How does a binder grip a surface where greasy side chains lie among charged ones? This site on bacterial 2-C-methyl-D-erythritol 4-phosphate cytidylyltransferase mixes methionine and leucine with glutamate and arginine, across helical segments and a neighbouring loop. Covering hydrocarbon is favourable, but any polar group that loses its water needs a new partner.

The target: MSTSPEVPMSKVTVLIPAAGMGRRMGKAVAKQFLPLGDKPMLAHTLLAFQRTSEIDEIIPILSREDMEGCLRDIIEQYHITKVRTLVVGGKERQDSVMNGLQKLEKDASVVLVHDGVRPFVTPDMIRESIEPARKGECIAVGVPLKDTVKEVDDKQLVRHTLERSRLWAIQTPQAFPVKILKRAYEESYKHHVYGTDDATLVERAGGTVRVIMGSYENIKITTPEDLILAEEILKRR

The starting binder, a 115-residue nanobody: QLQLVESGGGLVQAGGSMRLSCAASRNIKYSDTGWHRQAPGKQRELVAKIFIRSTDYADSVKGRFTISRDNTKNTVYLQMNSLKVEDTAVYYCAAEFIKDGEIYWGQGTQVTVSS

The predicted pose of the binder on its target:
Amino acid sequence: MSTSPEVPMSKVTVLIPAAGMGRRMGKAVAKQFLPLGDKPMLAHTLLAFQRTSEIDEIIPILSREDMEGCLRDIIEQYHITKVRTLVVGGKERQDSVMNGLQKLEKDASVVLVHDGVRPFVTPDMIRESIEPARKGECIAVGVPLKDTVKEVDDKQLVRHTLERSRLWAIQTPQAFPVKILKRAYEESYKHHVYGTDDATLVERAGGTVRVIMGSYENIKITTPEDLILAEEILKRR
Amino acid sequence: QLQLVESGGGLVQAGGSMRLSCAASRNIKYSDTGWHRQAPGKQRELVAKIFIRSTDYADSVKGRFTISRDNTKNTVYLQMNSLKVEDTAVYYCAAEFIKDGEIYWGQGTQVTVSS
Repeated sequence: MSTSPEVPMSKVTVLIPAAGMGRRMGKAVAKQFLPLGDKPMLAHTLLAFQRTSEIDEIIPILSREDMEGCLRDIIEQYHITKVRTLVVGGKERQDSVMNGLQKLEKDASVVLVHDGVRPFVTPDMIRESIEPARKGECIAVGVPLKDTVKEVDDKQLVRHTLERSRLWAIQTPQAFPVKILKRAYEESYKHHVYGTDDATLVERAGGTVRVIMGSYENIKITTPEDLILAEEILKRR
Repeated sequence: QLQLVESGGGLVQAGGSMRLSCAASRNIKYSDTGWHRQAPGKQRELVAKIFIRSTDYADSVKGRFTISRDNTKNTVYLQMNSLKVEDTAVYYCAAEFIKDGEIYWGQGTQVTVSS
């Protein structure tokens, strides 16, 4: 009768900031709720994690006014059973993620952060980010940049061309040991540091982040032009 | 308006079990719903709450009490096992709606645990 306890040894939880505004899309409806094919954009995102066996829990982070609609029209409608709770977002993306970190269960050992408006993440991409994080690594998915990148000054004069062969466009998911990400977030508020992604906060706290291959189709949908492209990507899948 | 009606309270012997029910007059599926209790001379304290699949319990009741919800009946339950004299209190149902943060309270039901 000497068997392991039934309590999970460790959990993998994804935080999905989706309290974003629809400002760039010019719509009254927040962009993550806009249709993409036959379902809302956020539904595609949540289903990718729902279908990934290595994900134990999903925590969407929403504005208060969006929570009931998301529960009814997305989570219930598409049977997204890994959603344990919802979290109210903050002023900035970083504040939203901080709110989500505070709701992690004590047995969560790996946390992913993934933009709600990146509906084309795949189970393989998610799994490949999780495995190194279980071993203590901090992971971001990304793709090599294709365009030449210039650094410009306040007058938009080119100062120099960056070496493209060493540059990557960073995406999500980003995966971390829970303790490392929580510490990075605590340090960021102590020193008033804000970043555009979670990996930046880990780097500034002295951590090392490794980039793994994402997909050029794993776009962040922020403009009407992005939505047109997203519809074409969806047709090919 | 939301009305919450508790039932199932009464007298029970220490070590016994009891189930409280809270019937809501309208849908509580999208609310943070739970139970609080107030013992004589003490402040009202959270006992258990449920939102979607997330449950939260006071340390003093973990492992003994279980909160559940039946959305088809608009009813929240508190299963209380291994009751102690210290569990003696008036138990109140509460529901907080996401949309406005308004908290609705029931009238309370007395639970008395005799030694």

Every structure and binding outcome here comes from computation rather than experiment. Numbering is sequential along each chain, not by an antibody scheme. Mutations are always in the binder, and the residues they contact are the target's. Each mutant is made from, and compared with, the best design so far, called the parent.

We begin in CDR2, where binder I52 rests against target L71, R84, T85 and L86. What does I52L do to binding?

Prediction: It weakens binding greatly, and the parent stays. No reliable bound arrangement emerges. Leucine and isoleucine differ only in where they branch, so shape probably matters in these particular surroundings.

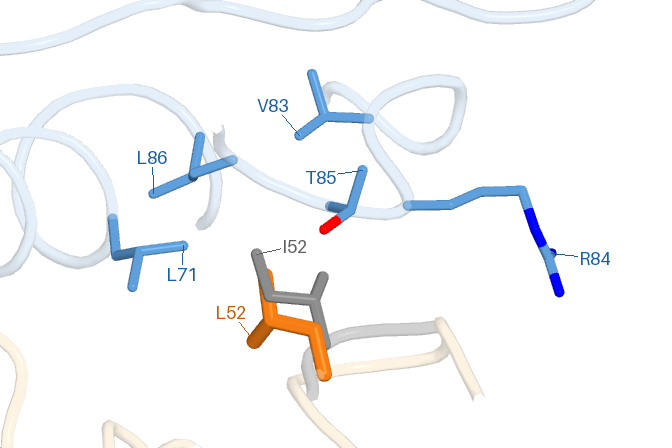
I52L beside target L71, R84, T85 and L86, with the old side chain gray, the new one orange and target residues blue. Dashes in these pictures mark polar contacts in a single prediction; a bond that most other predictions lack is treated as absent in the text.

In CDR3, I98 touches target M67 and makes a backbone hydrogen bond to R64. How does I98F stack up against the parent?

Prediction: Ahead of it, so I98F becomes the parent. F98 lies against R64, M67 and V88, and its larger ring plausibly covers this patch more fully. Elsewhere, binder E96 gains a salt bridge to target R64, while binder S54 loses its backbone bond to R84.

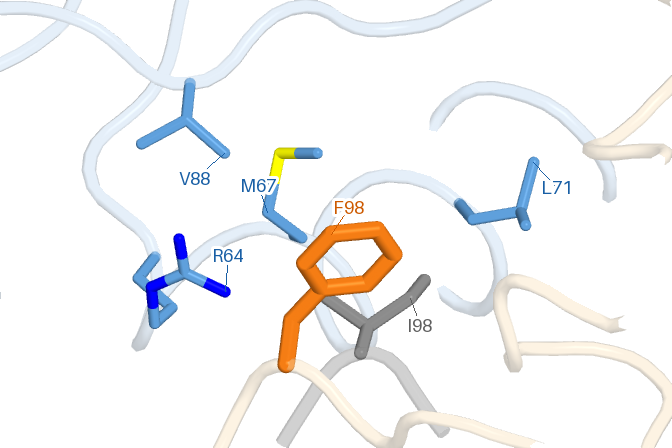
I98F with target R64, M67, L71 and V88.

Consider Y30F in CDR1. The tyrosine lies against target E68, L71, R72 and E76, and hydrogen bonds to E76. Does removing its hydroxyl raise, lower or preserve binding?

Prediction: Lowers it, so we keep tyrosine. The ring still meets E68, L71 and R72 but loses E76, suggesting that the bond from hydroxyl to carboxylate is worth having.

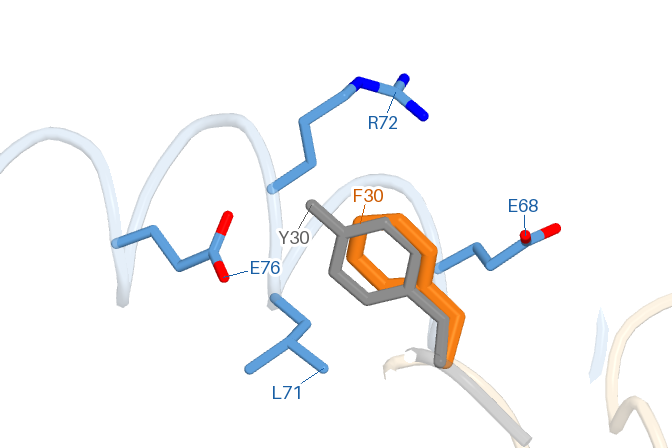
Y30F with target E68, L71, R72 and E76.

Now take Y30I/F51Y/I52L/S54D. Besides Y30 and I52, whose partners we know, it replaces F51, which touches target M67 and L86, and S54, which hydrogen bonds to R84 and touches T85. Gain, loss or wash?

Prediction: A large loss, and the parent stands. There is no trustworthy complex to inspect. Losing the Y30 hydroxyl may contribute, but we cannot apportion blame among these mutations.

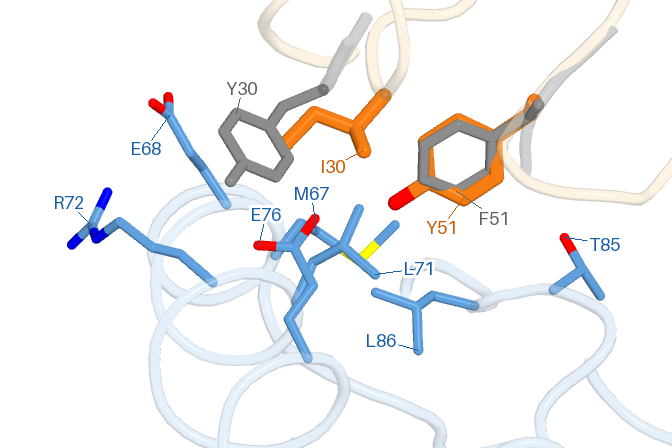
Y30I and F51Y laid onto the parent's pose, near target M67, E68, L71, R72, E76 and L86.

Binder K29 forms a salt bridge with target E76, I52 sits between L71 and the loop, F98 covers R64, M67 and V88, and K99 grazes R64. What does K29R/I52L/F98I/K99L do to binding?

Prediction: It weakens binding sharply and is set aside. The mutant cannot be placed with confidence. It undoes the helpful I98F and repeats I52L, either of which could contribute.

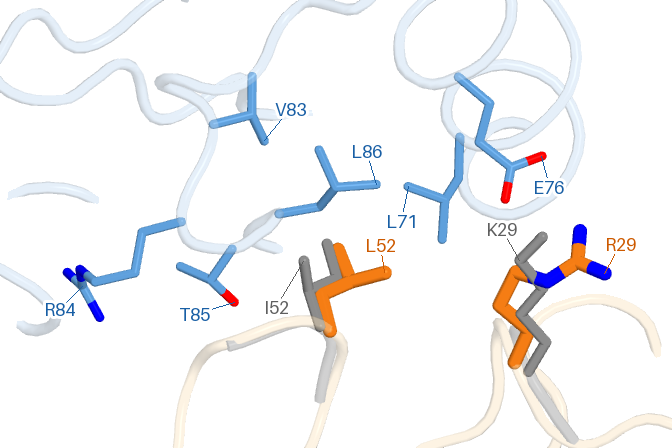
I52L and K29R laid onto the parent's pose, near target L71, E76 and V83 through L86.

Next comes D32N/F51L/I52L/S54N. Binder D32 has no steady partner, F51 touches target M67 and L86, I52 meets L71 and R84 through L86, and S54 engages R84 and T85. How does this mutant compare with the parent?

Prediction: Far ahead, and it becomes the parent. The nanobody shifts on the target. L51 now meets L71, R84 and T85, while L52 moves to the helix face at L71, I75 and E76. N32 hydrogen bonds to the backbone of R84, and N54 to that of I80 and V83 while touching T81. Binder F98 gains a backbone bond to R64, and D56 settles against R84, near the like charge of target E105. Binder R53 gives up its bonds to the loop backbone, and Y30 its packing against E76.

The amides probably suit the loop because they can satisfy its exposed backbone groups, although no single mutation can take the credit. Notice that I52L, harmful alone, is accommodated here with different neighbours.

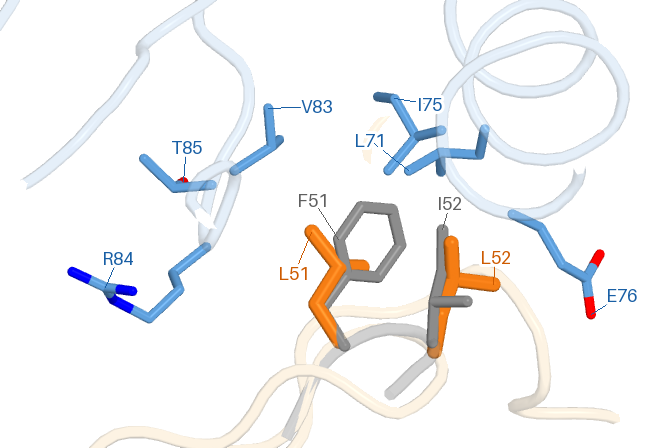
I52L and F51L, with the old binder laid onto the new pose, near target L71, I75, E76, R84 and T85.

Consider T33M, at a CDR1 position with no lasting target contact. Does it raise, lower or preserve binding?

Prediction: Roughly preserves it, and T33 stays. Methionine finds no partner either, which likely explains the indifference. Binder K99 stops packing against E68 at no evident cost.

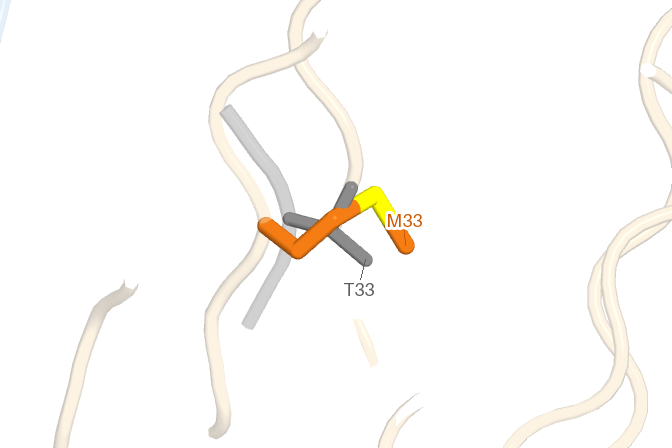
T33M, with no target residue close enough to draw.

Binder N54 holds the loop backbone, and D56 leans on target R84 near E105. F98 bonds to R64 and now covers M67, L71 and L86, while D100 brushes R64. A quick check on N54D/D56S/F98G/D100N: gain, loss or wash?

Prediction: A heavy loss, with no dependable pose, so the parent remains. Glycine discards the ring, and a charged aspartate cannot donate hydrogen bonds as asparagine does. Both are reasonable suspects, but neither is tested alone.

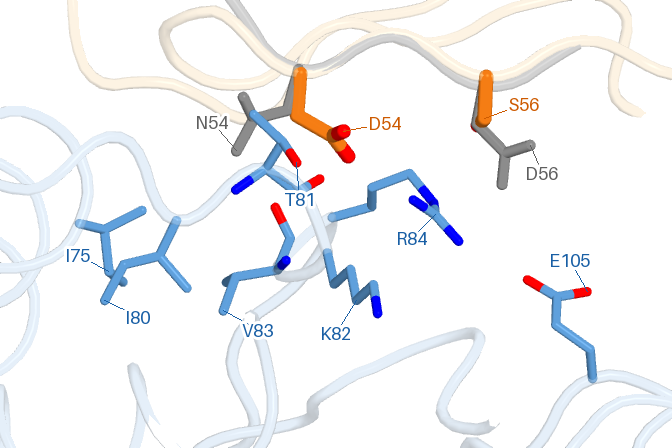
N54D and D56S laid onto the parent's pose, near target I80 through R84 and E105.

Binder R53 only skims target H79, K99 lies against E68 in a salt bridge, D100 brushes R64, and I103 has no steady contact. What does R53K/K99S/D100E/I103T do to binding?

Prediction: It strengthens binding, and all four mutations go forward. K53 and T103 have no steady partners, S99 lightly meets R64, M67 and E68, and E100 grazes R64. Binder F98 adds a contact with T85, but the contacts do not really explain a gain that comes with a lost salt bridge.

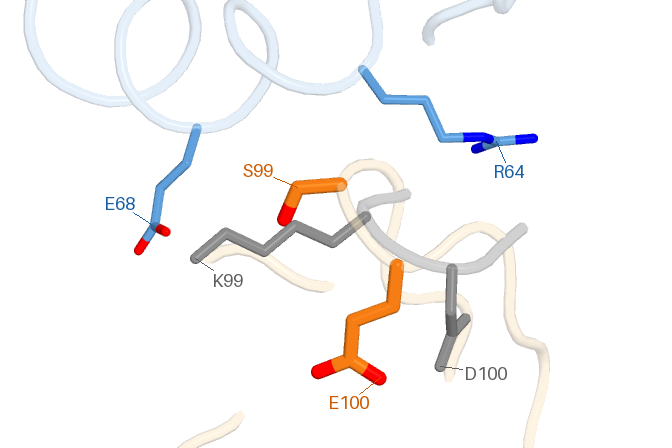
K99S and D100E with target R64 and E68.

In this parent, L51 touches target L71 and R84, and F98 spans M67, L71, T85 and L86 while bonding to R64. Binder T55 and G101 just reach R84 and R64, respectively. How does L51A/T55N/F98L/G101E measure up?

Prediction: Far behind the parent, which we keep. No convincing bound pose is found. Shrinking two hydrophobic side chains around L71 plausibly leaves the interface underfilled, though the other mutations may also matter.

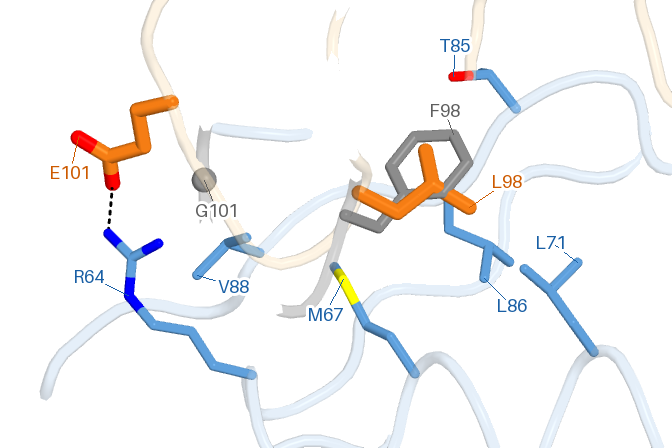
F98L and G101E with target R64, M67, L71, T85, L86 and V88.

Consider N32Y/N54S/F98L/S99K. It replaces both asparagines that bond to the target's loop backbone, the ring spanning helix and loop, and a serine in glancing contact with R64, M67 and E68. Does binding rise, fall or hold?

Prediction: It falls steeply, and the parent is unchanged. Y32 hydrogen bonds to T85 and the L86 backbone, and S54 keeps the bond to V83 but not I80. L98 covers only M67 and L71, and K99 scarcely engages. Binder L51 and D56 also stop packing against R84, and L52 against I75. The new hydrogen bonds apparently cannot repay such widespread loosening.

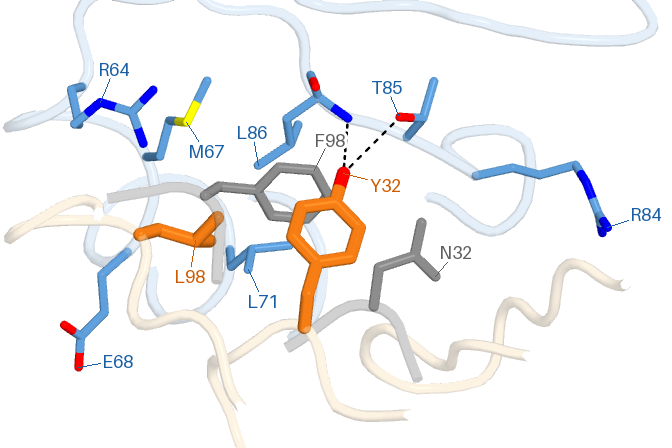
F98L and N32Y with target M67, L71, R84, T85 and L86.

Now try L51F/F98L/S99K/E100D. Binder L51 sits on target L71 and R84, F98 bridges M67 and L71 to T85 and L86, and S99 and E100 hover near R64. Gain, loss or wash?

Prediction: A large loss, so nothing is carried forward. F51 meets L71, R84 and T85, and K99 forms a salt bridge with E68 and a backbone bond to R64, while D100 has no steady partner. But L98 retains only L86, binder L52 leaves I75, and N54 trades its bond to I80 for one to T81. The missing ring is again a suspect, though F98L is never isolated.

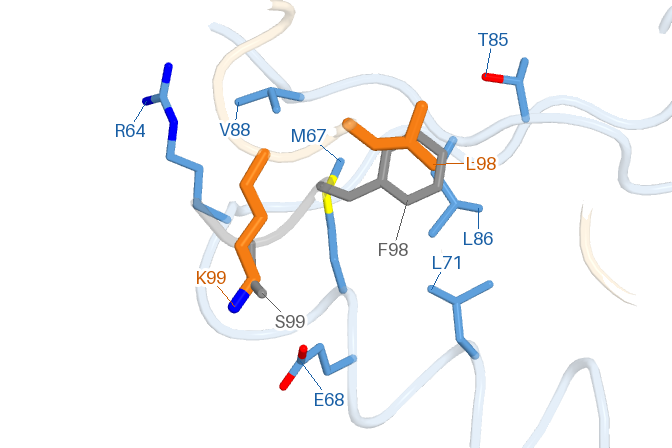
F98L and S99K with target R64, M67, E68, L71 and L86.

Binder D56 rests against target R84 in a salt bridge, and also lies near the negative E105. What does D56W do to binding?

Prediction: Nothing notable; binding holds steady and D56 stays. Tryptophan lies against R84 and E105 and hydrogen bonds to E105. New contact and relief from repulsion may roughly offset the lost salt bridge.

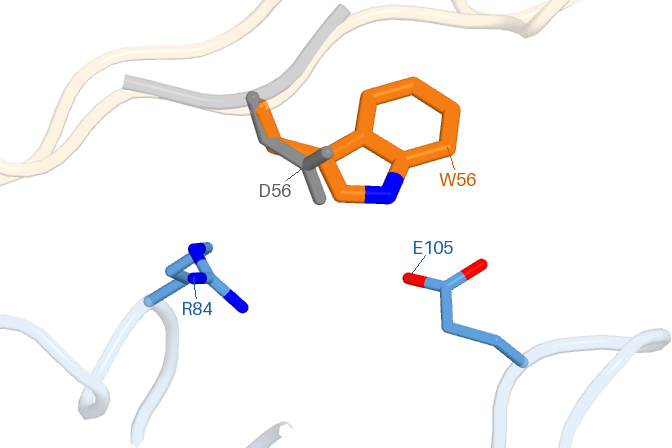
D56W with target R84 and E105.

Binder N32 bonds to the backbone of target R84, L51 touches L71 and R84, and T33 and K53 have no steady partners. How does N32T/T33N/L51F/K53R stack up against the parent?

Prediction: Far behind it, and the parent stays. Neither T32 nor N33 holds the target, although F51 meets L71, V83 and R84, and R53 hydrogen bonds to H79. Binder N54 again swaps its bond from I80 to T81, and D56 stops packing against R84. Both mutants carrying L51F show that swap, hinting that extra bulk disturbs this pose, but the lost N32 bond could matter as much.

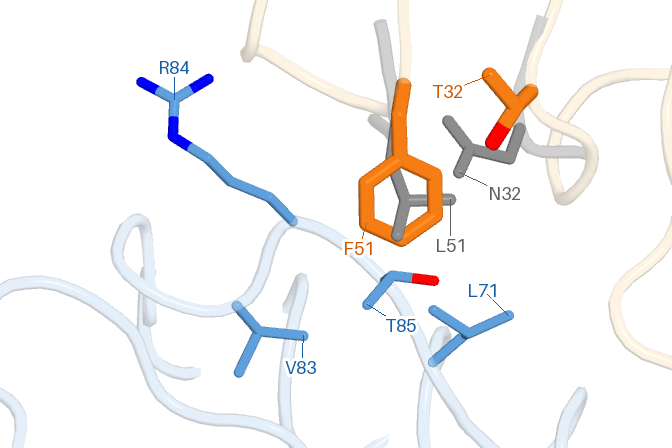
L51F and N32T with target L71, V83, R84 and T85.

The best design overall is therefore D32N/F51L/I52L/R53K/S54N/I98F/K99S/D100E/I103T. It is predicted to bind far better than the start, through a confidently modelled interface.

Its sequence: QLQLVESGGGLVQAGGSMRLSCAASRNIKYSNTGWHRQAPGKQRELVAKILLKNTDYADSVKGRFTISRDNTKNTVYLQMNSLKVEDTAVYYCAAEFFSEGETYWGQGTQVTVSS

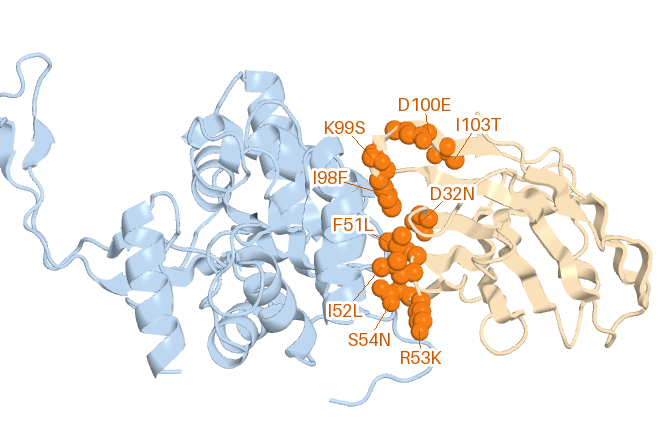
The whole final complex, target pale blue and binder pale orange, with side chains that differ from the start as orange spheres.

So what does this target want from a binder? The predictions favor hydrophobic cover over its helix and loop, edged with well-placed hydrogen bonds. Binder F98 spreads an aromatic ring across target M67, L71, T85 and L86, while Y30 lies along the helix and offers its hydroxyl to E76, which also pairs with binder K29. Single mutations support both aromatic choices.

Combined mutations support leucines at binder positions 51 and 52, against target L71 and I75 respectively, together with asparagines at 32 and 54 for the backbone of I80, V83 and R84. There is more freedom at binder position 33, which tolerates methionine, and at 56, which tolerates tryptophan, and a salt bridge from 99 appears dispensable.

The predictions disfavor removing the Y30 hydroxyl, as well as combinations that shrink F98, resize L51 or replace the asparagines. They also warn against judging a residue apart from its neighbours, since leucine at 52 is favored only with the accompanying mutations and their shifted pose.